# A nanobody against an HTH psq-type domain-containing protein

The surface this nanobody covers lies mostly near the N-terminus of its target, an HTH psq-type domain-containing protein. It takes in a loop of aromatic, aliphatic and basic residues, the short helix beside it, and a loop from later in the chain. All structures and binding outcomes here are computational estimates, and none has been measured.

Target sequence: MLSKNHHFLKKFSISDAAIAYRKPRSTILKYIKSGDFELDYNNLIEYSQLVKKLGEITSPIRDERDQQIEKLKDEVMHLKKQLNFFKYTSISNKHRLLISHKDSI

Starting nanobody: QVQLQESGGGLVQAGGSLRLSCAASGNISNILAMGWYRQAPGKEREFVASIFVSGTTNYADSVKGRFTISRDNAKNTVYLQMNSLKPEDTAVYYCAVARISYSSGPKLEIYWGQGTQVTVSS

Modelled complex:
Amino acid sequence: MLSKNHHFLKKFSISDAAIAYRKPRSTILKYIKSGDFELDYNNLIEYSQLVKKLGEITSPIRDERDQQIEKLKDEVMHLKKQLNFFKYTSISNKHRLLISHKDSI
Amino acid sequence: QVQLQESGGGLVQAGGSLRLSCAASGNISNILAMGWYRQAPGKEREFVASIFVSGTTNYADSVKGRFTISRDNAKNTVYLQMNSLKPEDTAVYYCAVARISYSSGPKLEIYWGQGTQVTVSS
Repeated sequence: MLSKNHHFLKKFSISDAAIAYRKPRSTILKYIKSGDFELDYNNLIEYSQLVKKLGEITSPIRDERDQQIEKLKDEVMHLKKQLNFFKYTSISNKHRLLISHKDSI
Repeated sequence: QVQLQESGGGLVQAGGSLRLSCAASGNISNILAMGWYRQAPGKEREFVASIFVSGTTNYADSVKGRFTISRDNAKNTVYLQMNSLKPEDTAVYYCAVARISYSSGPKLEIYWGQGTQVTVSS
């Protein structure tokens, strides 16, 4: 059961933001110095500020190229599942022909 | 994939305390944060608390001052100490793990436990 509203990641430390966005800490510090991010009194950054500057961690697709990449990834995953199905069916038929009855392990 | 094992739920009187535990196993690389959600009957699942690998914590306003989240990094285990429990805290409590997958670019993945029932009677 999934919720669309993930407050799980409400506030980030500088280190947490760097890890999540795969950016050097120096890049996060640069954005703080430039005023793109404001630290609260606990030295934490609101996720809304990170989203405004860097986008959602869950990689919202922003243009047609990104959308096409995601479509191609889905097609590759689908084709891999179909290939595994063919492999499974072929192996199963081979076992049936080579063995008078199948004892599955 | 990440497997989550929850424990510590139960029945308790109002004003009492419980301690929930959740151990993560399986593919535990790149865990960003662990935490807890809860869902009461007929209501949407709501955020309770989270802790980042760095130790940074976040709490829902309704539990601040009463609940404390902590983790044991060596055991990949998160704990929720629940004090001053109220009947309104009655819910199924779900452990959650946020993991970053980099295989198709950075992508947040949330893994959920099976849930543990917490019932607070007056």

Residues are numbered sequentially along each chain, not by an antibody scheme. Every substitution is in the binder, and each mutant is built on and compared with the incumbent, the best design so far.

## The CDR3 loop

Q: How does Pro106Thr, in CDR3, compare with the starting design?

A: It is predicted to be neutral and is not kept. Proline only grazes target Ala20, Ile57 and Ser59, while threonine rests against Ile57. At this loosely engaged position, either side chain seems adequate.

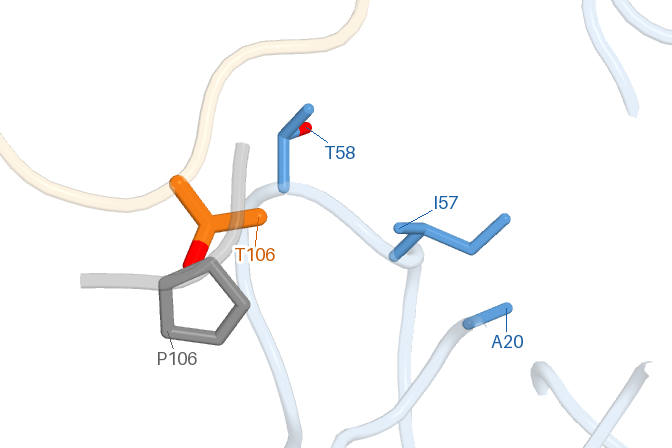
Pro106Thr near target Ala20, Ile57 and Thr58, with the old side chain gray, the new one orange and target residues blue. In every panel, a dashed line is a polar contact in that particular model; only those that persist from model to model count as bonds in the text.

Q: What does Ile110Asp do, near the end of CDR3?

A: It comes out ahead in the prediction and becomes the incumbent. Isoleucine has no lasting target contact, whereas aspartate lies against target Leu2 and hydrogen-bonds to its backbone. The pose shifts, bringing binder Tyr37 onto Leu2 and binder Ile100 onto target Ala20. A carboxylate is a good partner for exposed backbone amides and may help secure the target's N-terminus.

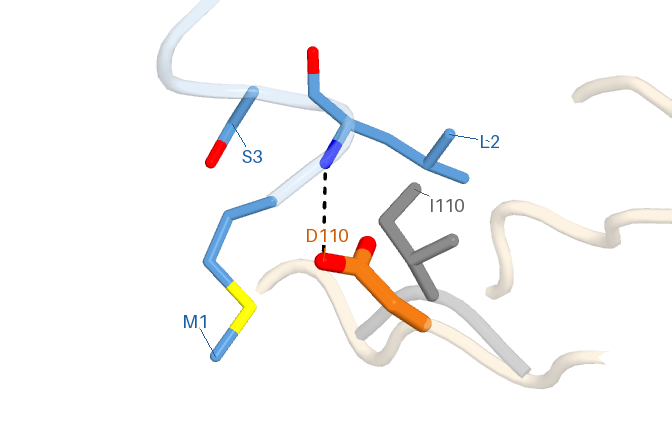
Ile110Asp with target Met1, Leu2 and Ser3.

## CDR1, CDR2 and the base of CDR3

Q: What follows from Asn30Tyr, in CDR1?

A: Predicted binding is about the same, and the incumbent stays. Neither side chain keeps a hold on the target, so the added ring appears to have nothing to work with.

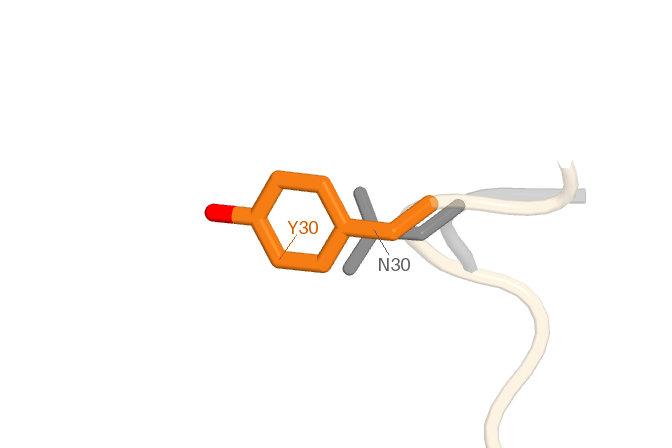
Asn30Tyr, with no target residue close enough to draw.

Q: How does Val53Arg fare in CDR2?

A: It ranks level with the incumbent and is set aside. Arginine lies against target Ile19, which valine only brushes, but binder Thr56 loses its hydrogen bond to target Asp16. The changes may offset each other, or both may matter little.

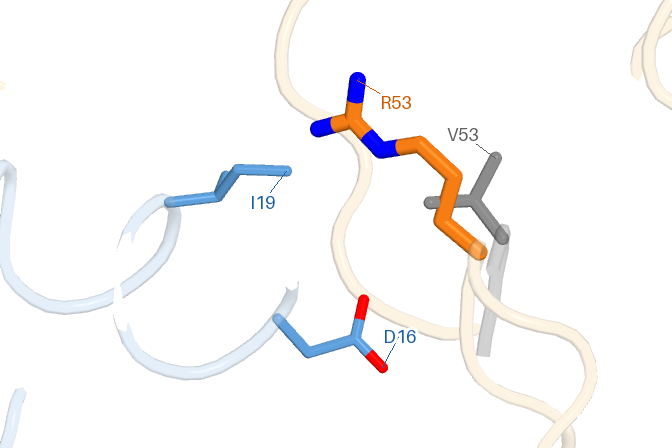
Val53Arg with target Asp16 and Ile19.

Q: What happens with Asp110Phe, back in CDR3?

A: The prediction is essentially unchanged, so aspartate stays. Phenylalanine gives up the bond to target Leu2 and meets target Asn5 and Phe8 in a shifted pose. Binder Tyr37 and Trp112 also leave Leu2. Aromatic packing seems to compensate in this design.

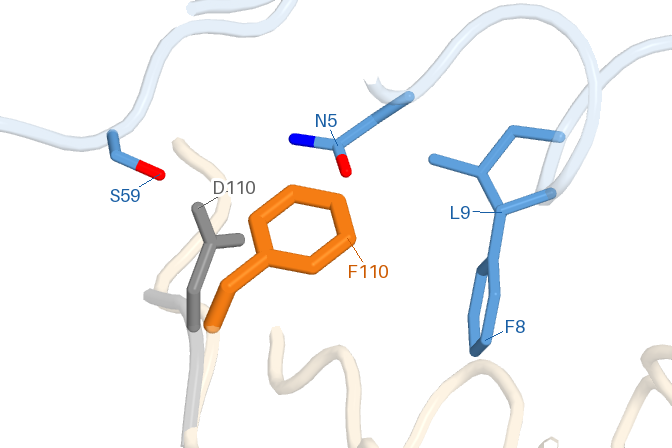
Asp110Phe with target Asn5, Phe8, Leu9 and Ser59.

Q: What is the effect of Phe52Leu, in CDR2?

A: This mutant is predicted to bind more tightly and is carried forward. Leucine keeps phenylalanine's contacts with target Phe12 and Asp16 but drops Leu9. Binder Leu32 now reaches Phe12, binder Val53 meets target Ile19, and the backbone of binder Ser54 bonds to Asp16. The smaller hydrophobic side chain probably lets its neighbours settle closer.

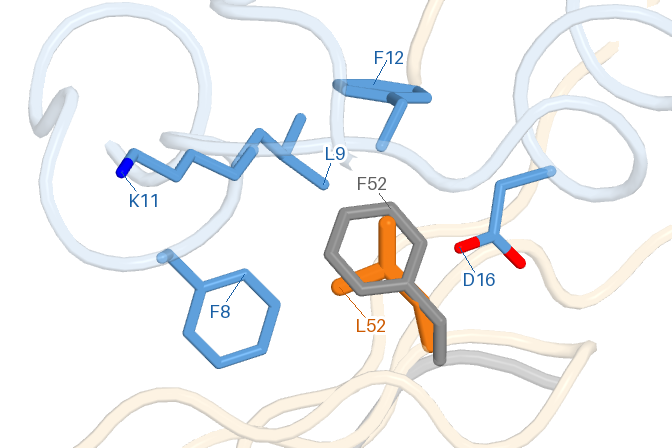
Phe52Leu with target Phe8, Leu9, Lys11, Phe12 and Asp16.

## The middle of CDR3

Q: Where does Ile100Ser rank?

A: It ranks lower, and isoleucine is retained. Serine exchanges packing on target Ala20 and Ile57 for a hydrogen bond to target Arg22. Binder Pro106 gains contacts, but binder Leu32 loses target Leu9 and Phe12, and binder Tyr102 leaves Arg22. Here the new polar contact apparently cannot repay the lost packing.

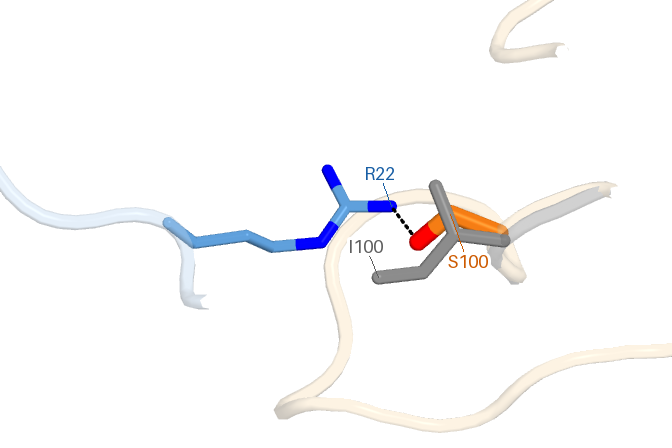
Ile100Ser with target Arg22.

Q: How do Asn30Tyr in CDR1 and Tyr102Met in CDR3 perform together?

A: The pair is expected to make a weaker binder and is dropped. Position 102 moves from target Arg22 to Gln67, Glu70 and Lys71, and the previously idle position 30 meets target Pro60 and Glu70. In this altered pose, binder Leu32 loses target Leu9 and Phe12. Leaving that hydrophobic patch may be the cost, though neither substitution can be singled out.

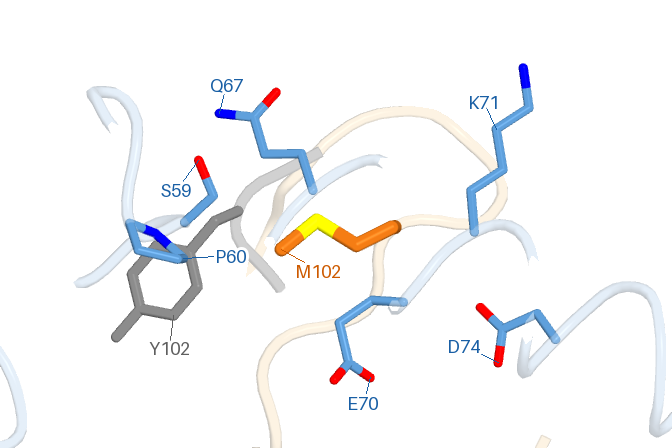
Tyr102Met with target Pro60, Gln67, Glu70 and Lys71.

## The CDR2 turn

Q: What does Thr56Met do?

A: It comes out far behind in the prediction and is discarded. Threonine hydrogen-bonds to target Asp16 and lies against target Leu44. With methionine, no reliable arrangement of the complex emerges, so its contacts cannot be read. A long side chain may simply not fit here.

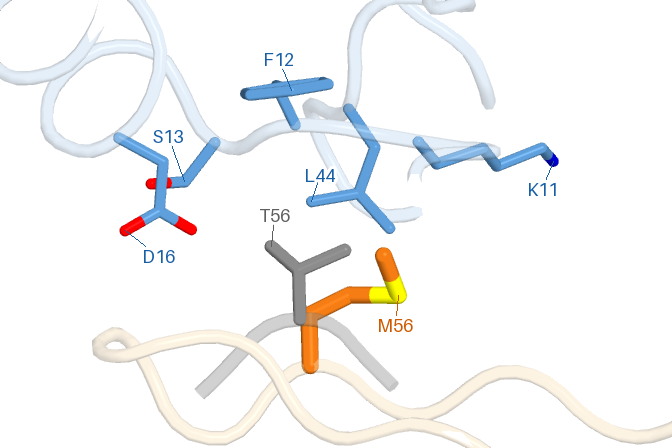
Thr56Met with target Lys11, Phe12, Ser13, Asp16 and Leu44.

Q: What about Ser54Asp, two positions away?

A: This substitution is predicted to be strongly deleterious and is not kept. Serine bonds to target Ser13 and, through both side chain and backbone, to target Asp16. The mutant cannot be placed on the target with any certainty. Aspartate plausibly removes a hydrogen-bond donor while setting one negative charge against another.

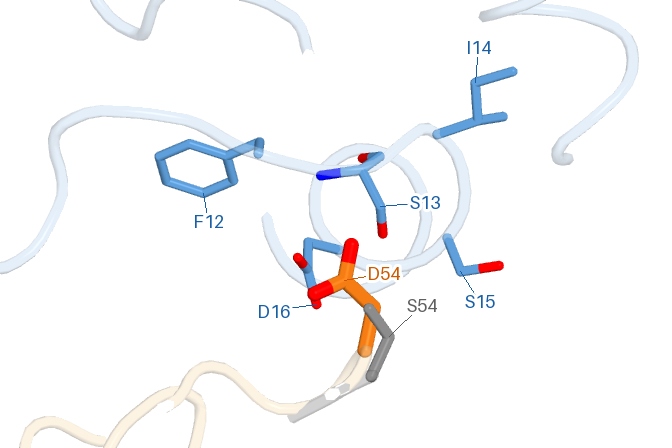
Ser54Asp with target Phe12, Ser13, Ser15 and Asp16.

Q: What results from combining Asn30Tyr with Thr56Val?

A: The mutant is expected to be a stronger binder, and both substitutions join the incumbent. Tyr30 still has no lasting contact. Valine gives up threonine's bond to target Asp16 but stays against Leu44, while binder Asn58 gains contacts with target His7 and Lys10. Valine has roughly threonine's shape, so the methionine result may reflect size more than the missing hydroxyl. Valine is not tested alone, however, and the gain belongs to the pair.

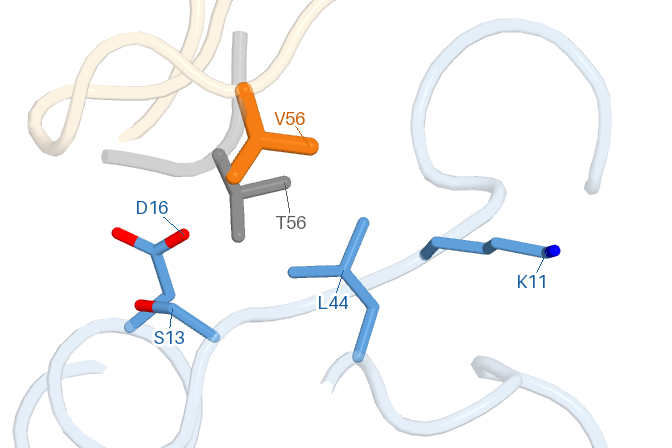
Thr56Val with target Lys11, Ser13, Asp16 and Leu44.

## Across the three loops

Q: How does Gly105Glu, in CDR3, affect the design?

A: It is predicted to be neutral, and glycine stays. Neither residue engages the target steadily, which probably leaves room for the charge. Neighbouring binder Pro106 trades target Tyr21 and Ile57 for Arg22.

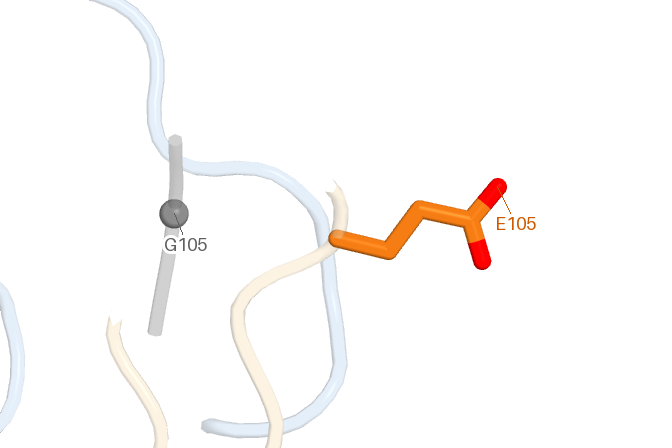
Gly105Glu, with no target residue close enough to draw.

Q: How does Asp110Phe fare on the present incumbent?

A: It is predicted to bind more weakly, so aspartate remains. Phenylalanine again shifts the pose and meets target Asn5 and Phe8, abandoning aspartate's contacts with target Met1 and Leu2. Binder Tyr37 and Ala96 lose Leu2, and binder Pro106 loses target Ile57. These losses may outweigh the ring's packing, although the contacts do not fully explain the difference from the earlier tie.

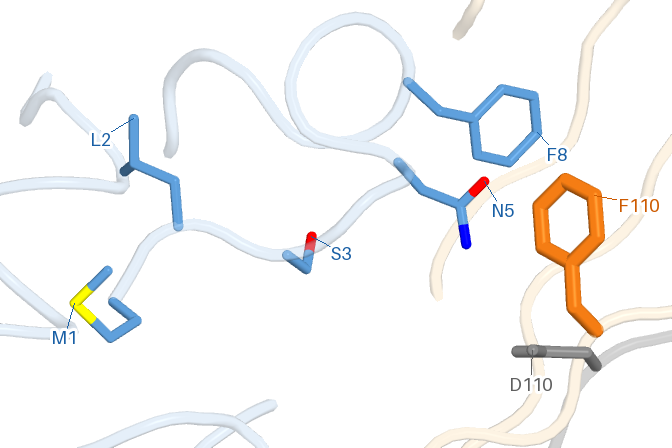
Asp110Phe with target Met1, Leu2, Ser3, Asn5 and Phe8.

Q: What does Ser54Asn do in CDR2?

A: It ranks far lower and is discarded. Serine's bonds to target Asp16 give way to a complex with no dependable geometry. Asparagine is uncharged and can donate hydrogen bonds, so repulsion cannot account for both results at this position. The site more likely needs serine's small size and closely placed hydroxyl.

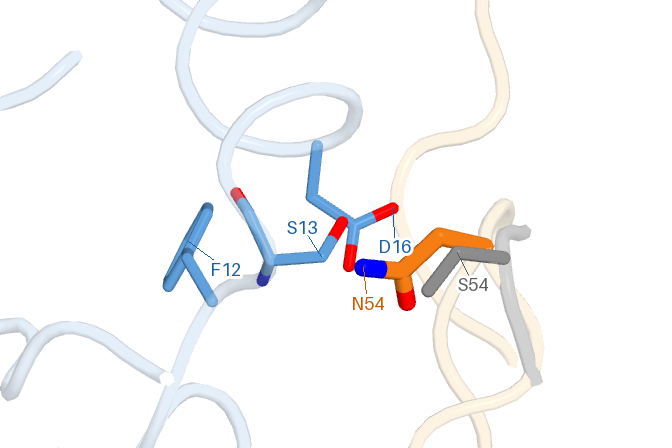
Ser54Asn with target Phe12, Ser13 and Asp16.

Q: What does Ile100Ser do in CDR3, now that the incumbent carries Tyr30 and Val56?

A: This time it comes out ahead in the prediction and is adopted. Isoleucine rests only on target Ala20. Serine nestles against target Ile19 and Ala20 and bonds to their backbone, while its own backbone bonds to target Arg22. Binder Pro106 and Lys107 gain hydrogen bonds to target Thr58, though binder Leu52 loses target Phe12. The earlier serine mutant lacks the bonds to Ile19 and Ala20, suggesting that the hydroxyl pays off only when the loop can seat it against the helix end.

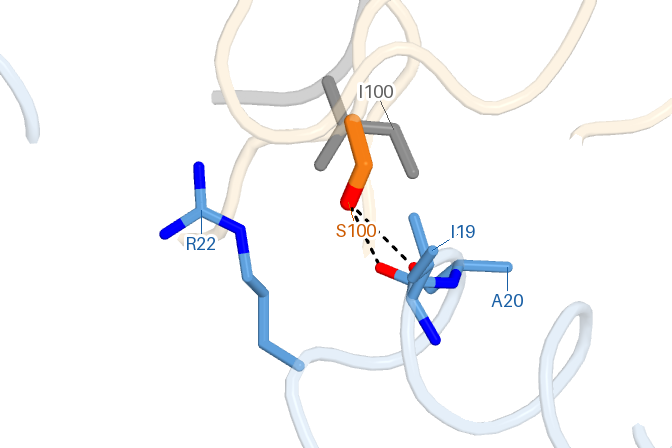
Ile100Ser with target Ile19, Ala20 and Arg22.

Q: How do Ala33Pro in CDR1 and Val53Arg in CDR2 fare together?

A: They are predicted to be strongly deleterious, and neither is kept. In the incumbent, Ala33 touches target Phe8, and Val53 lies against target Asp16 and Ile19. The mutant yields no trustworthy placement. Proline could distort the backbone beside Phe8, but arginine's earlier neutral result comes from a different design and does not clear it here.

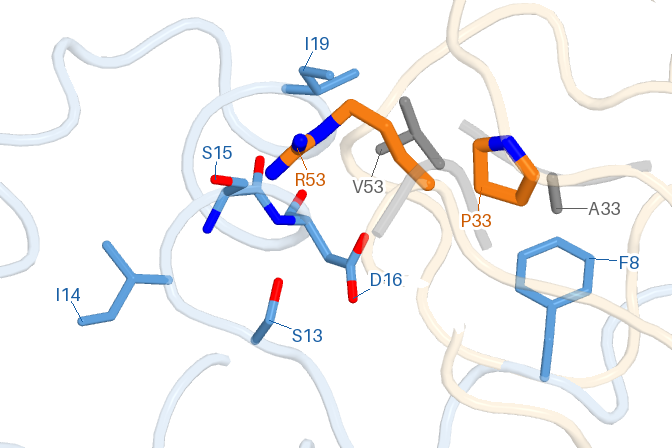
Val53Arg and Ala33Pro with target Phe8, Ser13, Asp16 and Ile19.

## The tip of CDR3

Q: What does Tyr102Met do by itself?

A: Predicted binding hardly changes, and tyrosine stays. Methionine lies along target Arg22 as tyrosine does, although binder Ser100 loses part of its hold on target Ile19 and Ala20. An aromatic ring seems unnecessary for this contact.

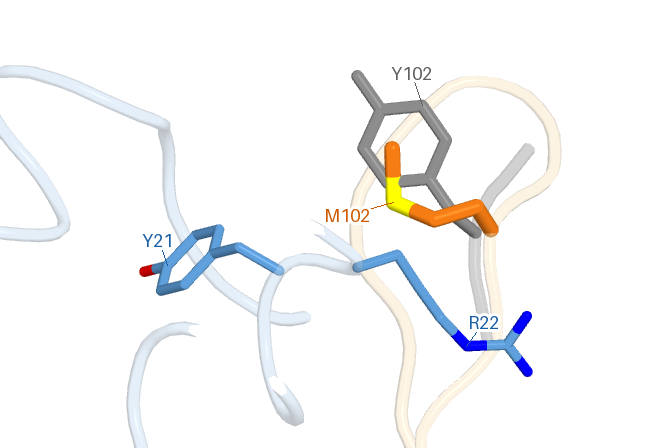
Tyr102Met with target Tyr21 and Arg22.

Q: How does Pro106Thr compare with the current incumbent?

A: It comes out behind in the prediction, so proline is retained. Threonine keeps the contact with target Tyr21 and the backbone bond to target Thr58, but loses Ile57. Binder Lys107 also loses its bond to Thr58, and binder Ser100 no longer rests on target Ile19. Proline's rigid ring may matter more now that the loop is closely engaged than it does in the starting design.

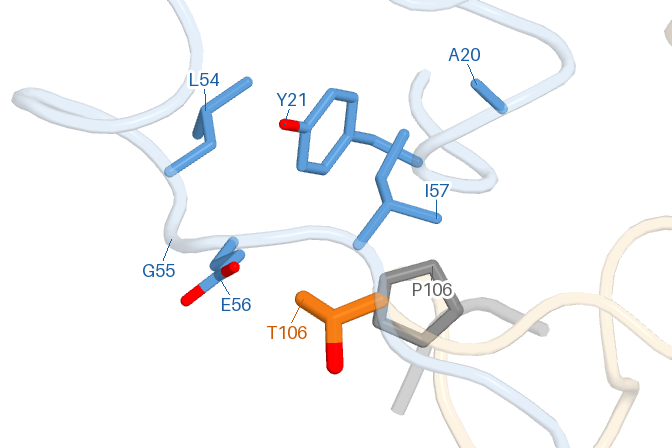
Pro106Thr with target Ala20, Tyr21, Leu54 and Ile57.

Q: What comes of pairing Tyr102Ile with Pro106Tyr?

A: The mutant is expected to be a much weaker binder and is not kept. Isoleucine still meets target Arg22, while Tyr106 preserves proline's contacts and adds a hydrogen bond to target Lys23. As with Pro106Thr, binder Lys107 loses its bond to target Thr58 and binder Ser100 loses packing on target Ile19. Removing proline may contribute, but the substitutions are not separated, and the contacts do not explain so large a drop.

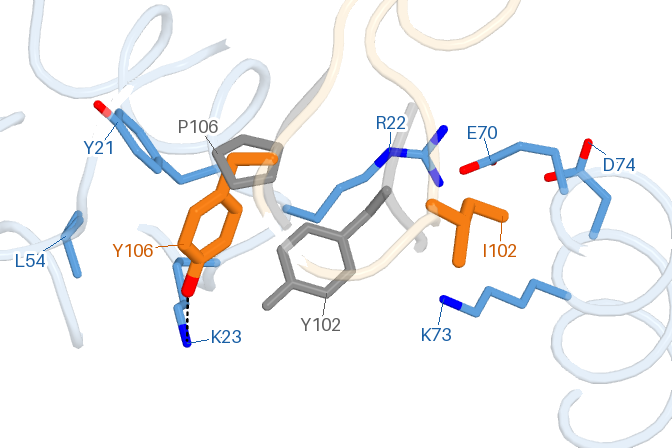
Pro106Tyr and Tyr102Ile with target Tyr21, Arg22, Lys23 and Glu70.

## The whole interface

The best design carries Asn30Tyr, Phe52Leu, Thr56Val, Ile100Ser and Ile110Asp. It ranks far higher in the prediction than the starting nanobody, and its interface is modelled with confidence.

Final nanobody: QVQLQESGGGLVQAGGSLRLSCAASGNISYILAMGWYRQAPGKEREFVASILVSGVTNYADSVKGRFTISRDNAKNTVYLQMNSLKPEDTAVYYCAVARSSYSSGPKLEDYWGQGTQVTVSS

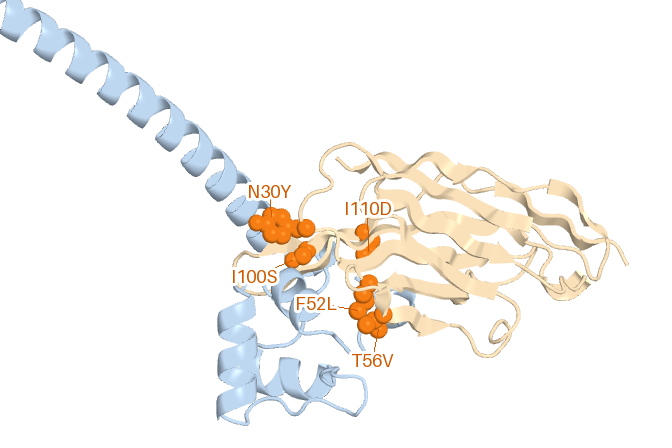
The final complex, with the target pale blue, the binder pale orange and side chains that differ from the start as orange spheres.

The predictions favor compact hydrophobic side chains around target Phe8, supplied by binder Leu32, Ala33, Leu52, Ala98 and Leu108. Target Asp16 is best met by binder Ser54, with leucine at 52 and a short, branched residue at 56 against target Leu44.

In CDR3, they favor serine at 100 where it can reach the backbone of target Ile19 and Ala20, and proline at 106, which with Lys107 and Leu108 holds target Ile57 and Thr58. Aspartate suits position 110, where it bonds to target His6 in the final model. Target Arg22, also touched by binder Tyr30 in that model, accepts tyrosine or methionine at 102, and position 105 tolerates glutamate.

The predictions argue against aspartate or asparagine at 54, methionine at 56, and Pro33 combined with Arg53. Once CDR3 is seated, they also argue against replacing Pro106. Since substitutions at 100, 106 and 110 rank differently as the design changes, each is best judged in the binder that will carry it.